The target was large ribosomal subunit protein bL21.

Target sequence: MFAVIKTGGKQYRVKENDVIFIELLEGKSGEPVFFNEVLMAGKGDDVETGKPDLKKVVEGTIVSQEKGPKLVIQKFRRRKNSKTRTGHRQLITKVRITAIKDA

Starting nanobody, numbered sequentially along the chain: EVQLVESGGGLVQPGRSLTLSCAASGFTVSDYVVGWYRQAPGKQRELVAAIYRDYIIYIDSVRGRFTISRDNAKNSIYLQMNSLRPEDTALYYCARVRSGSSDDNYEVYWGQGTQVTVSS

The predicted pose of the binder on its target:
């Protein structure tokens, strides 16, 4: 079974035991997380799509909070008060998908 | 403004029951994953139970003893705690989990907490 979830403005196609890297979520390693915006789910040839409501939830477990790629193009773009973002990697959350459930 | 207000905590003897309540405002509880977390002194806050529509989950240590429920008309969730044990002693929080839709990142909103103490 697979699902397409939306989190942090991006879509991820996931199965149980997949590991994904997503926009930062609040939480510590080992904490469960829940994705209730599920756009599509399928099993073999049976695919469901939902507008706006697929009635699924995807469970995951936070593996770690990590730093993403370093942003190195600061000089090419003017930024008001750019110091707040300069030289930082964006924080991302490593999540292992543990279940796709009916909701 | 999102608000979560817990009530129903107290001091009880082992084996007794309590019901925790959480009144929510600023959002509709049936649209979100909502639930109960607890934090014992010196420990990390941990999930206890969560509900989203027909989906319900419990941690193993409370399964069969605790029951989470939702009343959509009152925009509230509840935790019925039966057969309470000393290890259930903690500050219990109601929480709303928003899983990263649209322009918002994944956010967790917490109430102030209600203390449950199980002691003889």
């Amino acid at each position: 079974m697979f699902a397409v979830i939306k989190t942090g403005g991006k879509q991820y196609r996931v199965k149980e035991n997949d590991v994904i890297f997503i926009e930062l979520l609040e939480g510590k390693s080992g904490e469960p997380v829940f994705f209730n915006e599920v756009l599509m789910a399928g099993k073999g040839d049976d695919v469901e799509t939902g507008k706006p409501d697929l009635k699924k939830v995807v469970e995951g477990t936070i593996v770690s909070q990590e730093k993403g790629p370093k942003l190195v193009i600061q000089k090419f773009r003017r930024r008001k008060n750019s110091k707040t973002r300069t030289g930082h990697r964006q924080l991302i959350t490593k999540v292992r998908i543990t279940a796709i459930k009916d909701a | 403004e999102v608000q979560l207000v817990e009530s129903g905590g107290g001091l009880v003897q082992p084996g007794r029951s309590l019901t925790l309540s959480c009144a929510a405002s600023g959002f509709t509880v049936s649209d979100y994953v909502v639930g109960w977390y607890r934090q014992a002194p010196g420990k990390q806050r941990e999930l206890v139970a969560a509900i989203y529509r027909d989906y319900i989950i419990y941690i193993d240590s409370v399964r069969g003893r605790f029951t989470i429920s939702r009343d959509n008309a009152k925009n509230s969730i509840y935790l019925q705690m039966n057969s309470l044990r000393p290890e259930d002693t903690a500050l219990y929080y109601c929480a709303r989990v928003r899983s990263g839709s649209s322009d918002d990142n994944y956010e967790v909103y917490w109430g102030q907490g209600t203390q449950v103490t199980v002691s003889s």

Every structure and outcome described here was computed by a predictive model, not measured.

The first variant carried D54S in the binder's CDR2, where the aspartate had only grazed target A103. With this substitution, the complex was predicted to be far less stable, and the binder could no longer be placed reliably on the target. So slight a contact did not explain so large a loss.

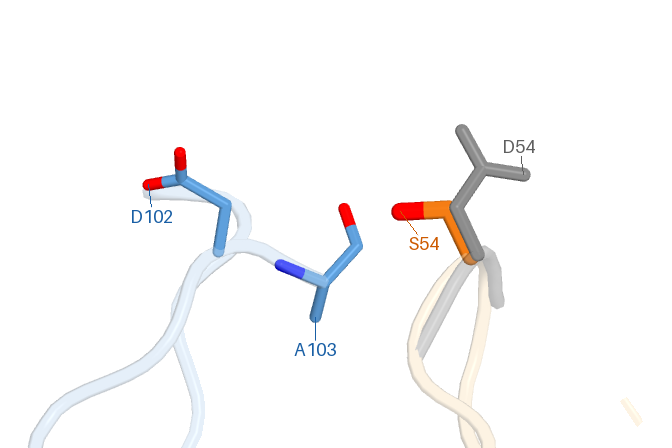
D54S laid onto the starting pose near target D102 and A103, with the old side chain in gray, the new one in orange and target residues in blue. Here and below, any dashes link polar atoms that lie close in one sampled model; the text counts only contacts that most of the models share.

S101R changed a CDR3 serine that sat just within reach of target E37. The variant was predicted to bind far worse than the start and gave no trustworthy binding geometry. An arginine near a glutamate might have formed a salt bridge, but there may have been too little room for it at this point in the loop.

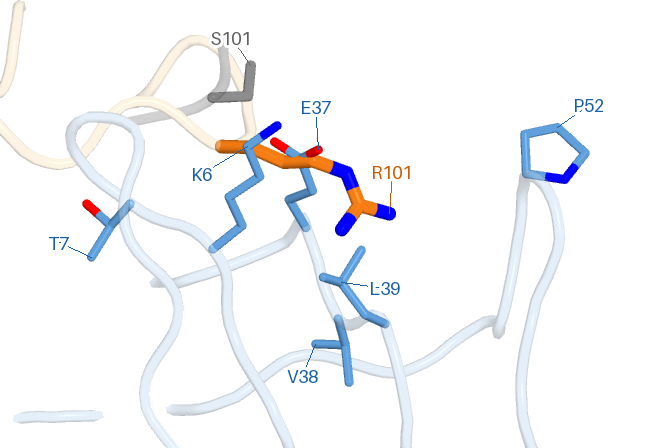
S101R laid onto the starting pose, with target K6, T7, E37, V38, L39 and P52.

D54N swapped the binder aspartate beside target A103 for its amide. The prediction marked it as a much worse binder, again without a dependable pose. Asparagine is nearly the same shape as aspartate, so the charge may have mattered in the starting design, perhaps by helping to organize CDR2.

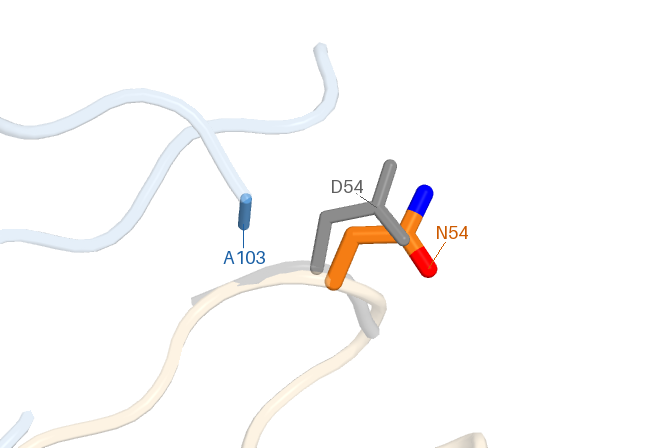
D54N laid onto the starting pose beside target A103.

S99I replaced a CDR3 serine that hydrogen-bonded to target N36. The variant lost a great deal of predicted affinity, and its position on the target became uncertain. An isoleucine side chain cannot make that hydrogen bond, and its branching close to the backbone probably fitted poorly. The starting sequence remained the working design.

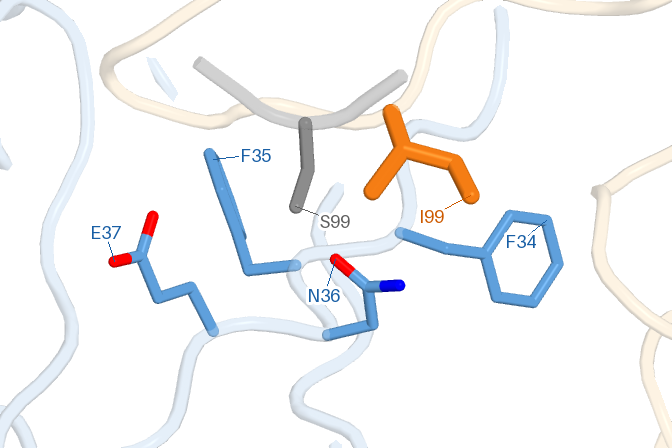
S99I with target F34, F35, N36 and E37.

I57K altered a CDR2 isoleucine that rested against target F34. Once the binder had the lysine, the modelled complex was more stable. K57 still lay against F34 and also reached target E59, forming a salt bridge. Elsewhere, binder A50 met target F34 and binder R98 met target V33. Lysine likely suited the spot because its hydrocarbon stem could cover the aromatic ring while its charged tip paired with the nearby acid. I57K was carried forward in the working design.

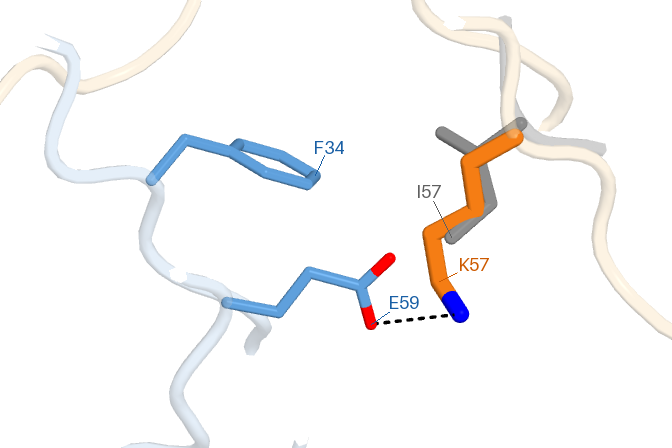
I57K with target F34 and E59.

On that background, D54M replaced the binder aspartate that brushed target A103. The variant was predicted to bind about as well as the working design and was not kept. Methionine made fuller contact with A103, to no evident benefit. A negative charge was therefore not always needed here. Either the added packing made up for its loss or K57 made the binder more tolerant, but serine and asparagine had been tried without K57, so the two explanations could not be separated.

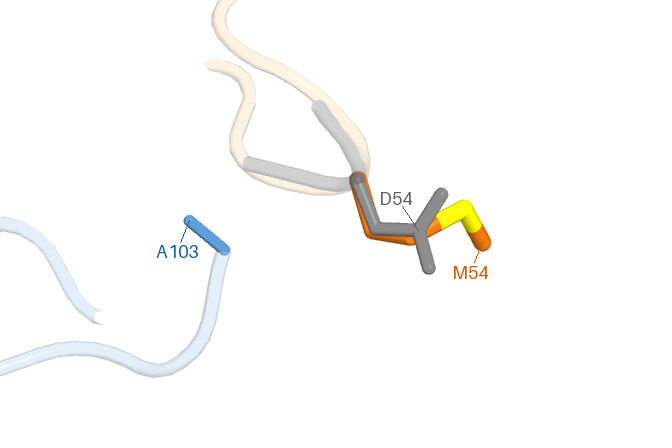
D54M beside target A103.

S99M put a long, flexible side chain in place of the binder serine bonded to target N36. It came out as a probably neutral change and was set aside. Methionine lay against target F34 and N36, and binder S102 gained a hydrogen bond to target E37. Meanwhile, binder A50 left target F34, and binder Y106 lost both its packing with target L25 and its hydrogen bond to the backbone of target G8. The gains and losses appeared to cancel.

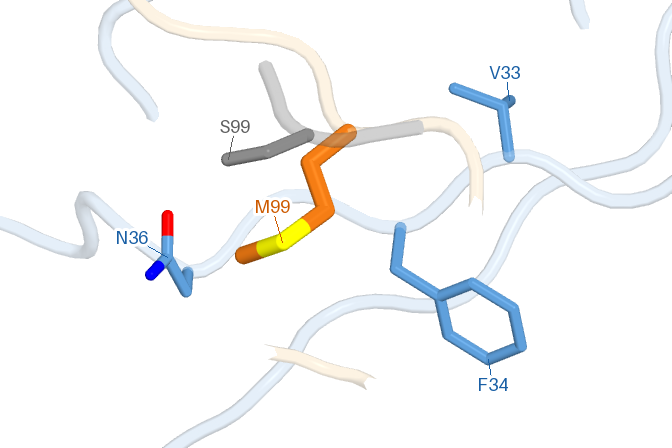
S99M with target V33, F34 and N36.

S102Y enlarged a CDR3 serine that made only glancing contact with target G8, G9 and E37. The variant kept its predicted affinity, and the working design stayed as it was. The tyrosine found no consistent partner, which suggested that its ring added little to the interface. Binder V97 lost contact with target F34, and binder R98 with target E26, at no clear cost.

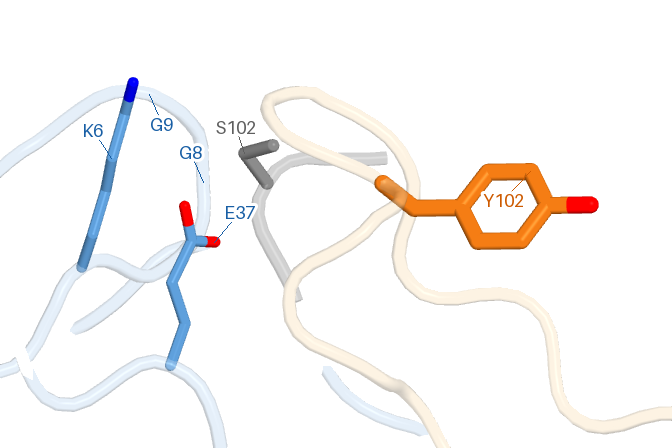
S102Y with target K6, G8, G9 and E37.

S99F exchanged the binder serine and its hydrogen bond to target N36 for an aromatic ring. With phenylalanine there, the complex was predicted to be less stable. The ring only skimmed target L25, V33, F34 and N36, while binder L47 and A50 both came away from target F34. Taken with isoleucine and methionine, this suggested a tight site that could take a small polar residue or a pliable chain, but not rigid or branched bulk.

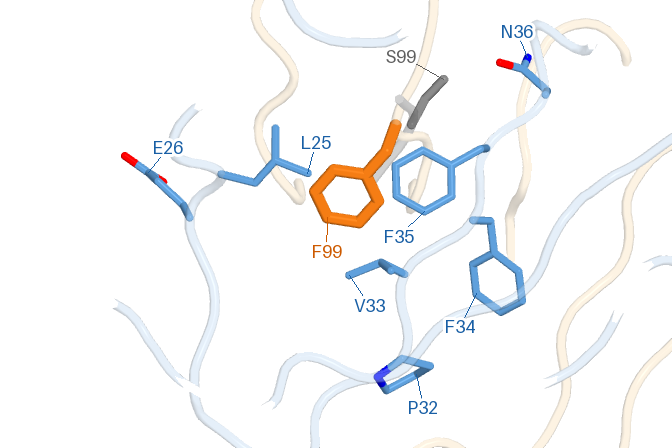
S99F with target L25, E26, P32, V33, F34, F35 and N36.

E107R reversed the charge of a CDR3 glutamate that had no lasting contact with the target. The variant was predicted to bind better. The arginine made light contact with target E26, and binder R98 picked up target L25. With so little direct contact, the likeliest reason was electrostatic: a negative charge near an acidic target residue had become a positive one. E107R joined I57K in the working design.

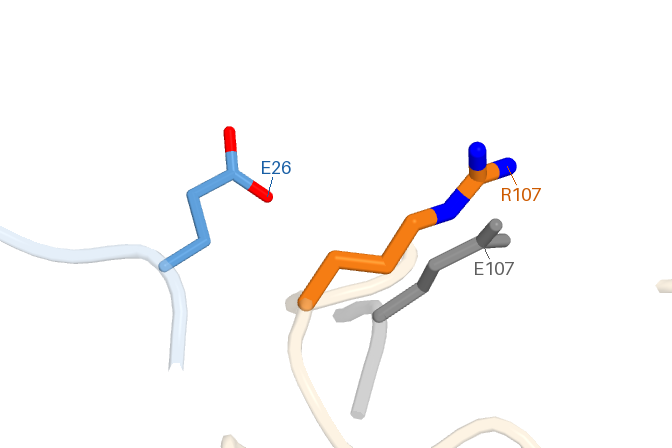
E107R near target E26.

Y55M replaced a CDR2 tyrosine that nestled among target F34, V57, E59, K101 and A103 and hydrogen-bonded to E59. Predicted affinity fell sharply, and no convincing bound arrangement emerged. Methionine is hydrophobic, but it presumably could not stand in for both the broad ring and the hydroxyl group. The tyrosine stayed.

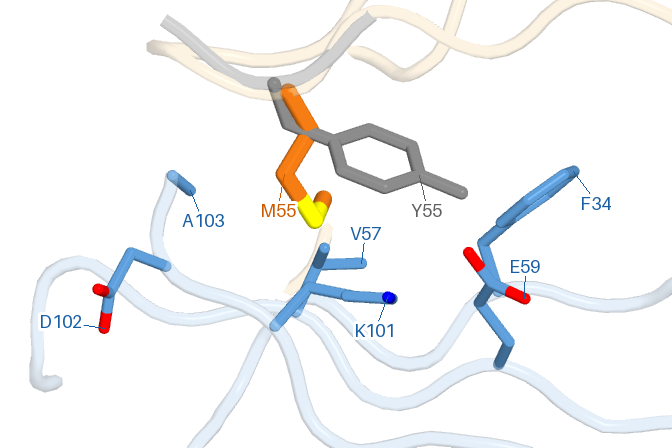
Y55M laid onto the working design's pose, with target F34, V57, E59, K101, D102 and A103.

Y106G removed the side chain of a CDR3 tyrosine that leaned on target L25 and shared a backbone hydrogen bond with target E26. With glycine in its place, the computed complex was more stable. G106 only brushed L25 and E26, and binder R98 lost its contact with L25, but the neighboring binder residue N105 took over the backbone bond to E26. Glycine's conformational freedom may have let the loop settle more comfortably along the target. Y106G was added to the working design.

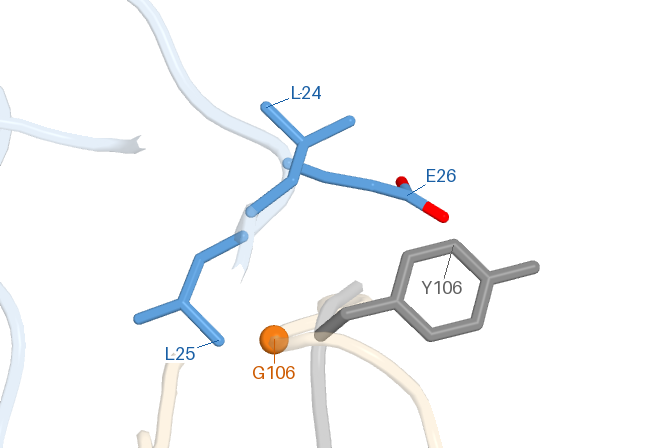
Y106G with target L24, L25 and E26.

G106A then added a methyl group to that glycine, which lay at the edge of target L25 and E26. The prediction pointed to a worse binder, so glycine was retained. A106 regained the backbone bond to target E26, and binder A50 contacted target F34. However, binder Y52 lost target V57, and binder R98 lost both its contact with target V33 and its backbone bond to target F34. Since glycine outranked both alanine and tyrosine, even a small side chain here seemed to push the loop toward a less favorable shape.

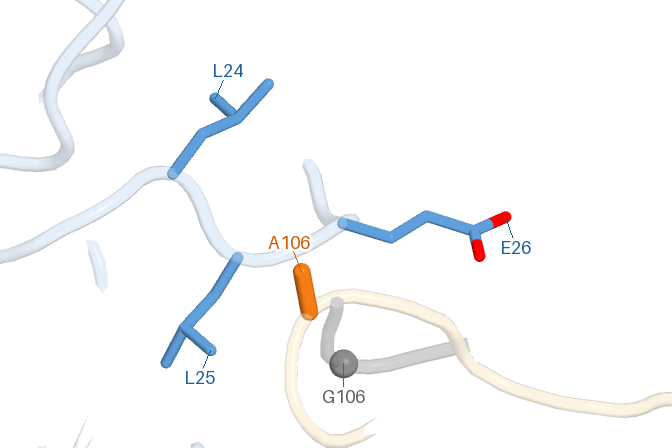
G106A with target L24, L25 and E26.

R53Q neutralized a CDR2 arginine that formed a salt bridge with target D53 and touched target A103. The variant was expected to bind about as well and was not carried forward. Glutamine kept the A103 contact without the salt bridge. Binder A50 and R98 gained contacts with target F34 and G27, respectively, while binder Y52 lost target V57. The ion pair probably contributed little overall, as is common when water competes for both charges.

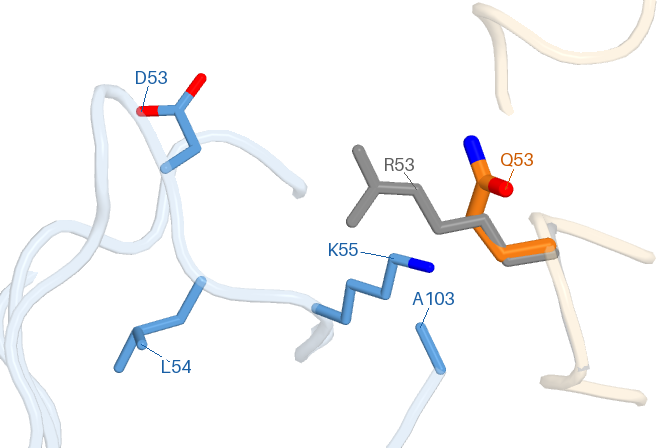
R53Q with target D53, L54, K55 and A103.

G100V changed a CDR3 glycine whose backbone hydrogen-bonded to target T7 and to the backbone of target F34. The variant lost predicted affinity and was dropped. Valine kept the F34 bond and packed against target T7, L25 and F35, but the bond to T7 was gone. Binder S99 gained contact with target F34, and binder S102 bonded to target E37. In exchange, packing was lost between binder V33 and target N36 and between binder K57 and target E59, as was the bond from binder R98 to the target E26 backbone. Making room for valine apparently disturbed more than its new contacts repaid.

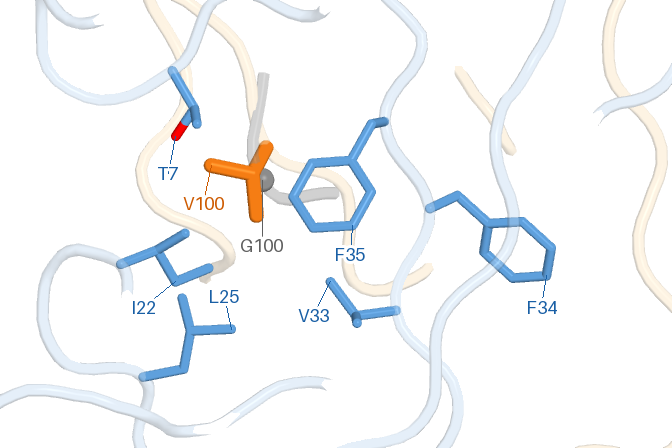
G100V with target T7, I22, L25, V33, F34 and F35.

N105G trimmed away the side chain of the CDR3 asparagine whose backbone bonded to that of target E26. With this substitution, the complex was predicted to be about as stable as before, and the working design was left unchanged. Glycine made the same bond, although binder R107 slipped away from E26. This position seemed to contribute mainly through its backbone.

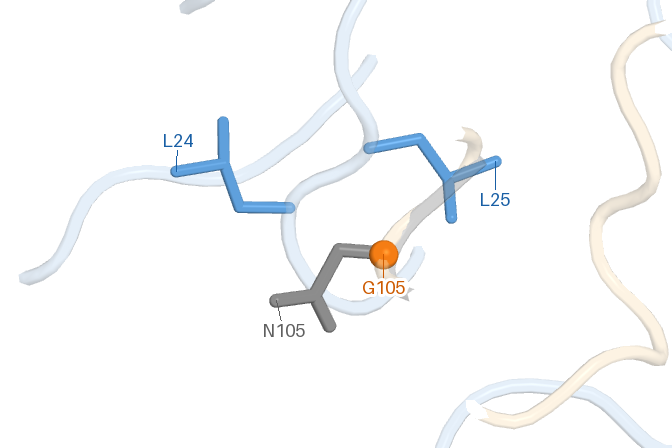
N105G with target L24 and L25.

The best design overall combined I57K, Y106G and E107R. It was predicted to bind far better than the start, and its interface was modelled with confidence.

Final sequence: EVQLVESGGGLVQPGRSLTLSCAASGFTVSDYVVGWYRQAPGKQRELVAAIYRDYIKYIDSVRGRFTISRDNAKNSIYLQMNSLRPEDTALYYCARVRSGSSDDNGRVYWGQGTQVTVSS

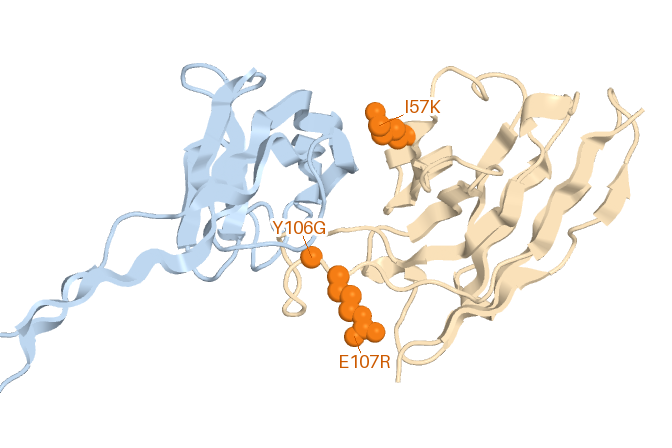
The whole final complex, with the target in pale blue, the binder in pale orange and the side chains that differ from the start as orange spheres.

Overall, the predictions favored a binder that surrounded target F34 with nonpolar surface, supplied here by binder V33, L47, Y55, V97 and the stem of K57. In CDR2, they favored tyrosine at 55 and a long, positively charged side chain at 57, each able to pack against target F34 while making a polar contact with target E59. Binder Y52 covered target N36, V57 and A103, whereas the salt bridge from binder R53 was dispensable.

In CDR3, the predictions favored close backbone contact over added bulk. Binder R98 and G100 bonded to the backbone of target F34, and R98 also formed a salt bridge with target E31. The small polar binder residues S99 and S101 engaged the target's N36 and E37 loop. Near target E26, the preferred binder offered a backbone bond from 105, glycine at 106 and a positive charge at 107.

The binder changes to avoid, by these predictions, were adding side chains at 100 or 106, placing branched or aromatic bulk at 99, putting arginine at 101 and giving up the tyrosine at 55. Serine and asparagine at 54 were also strongly disfavored, at least in the starting design.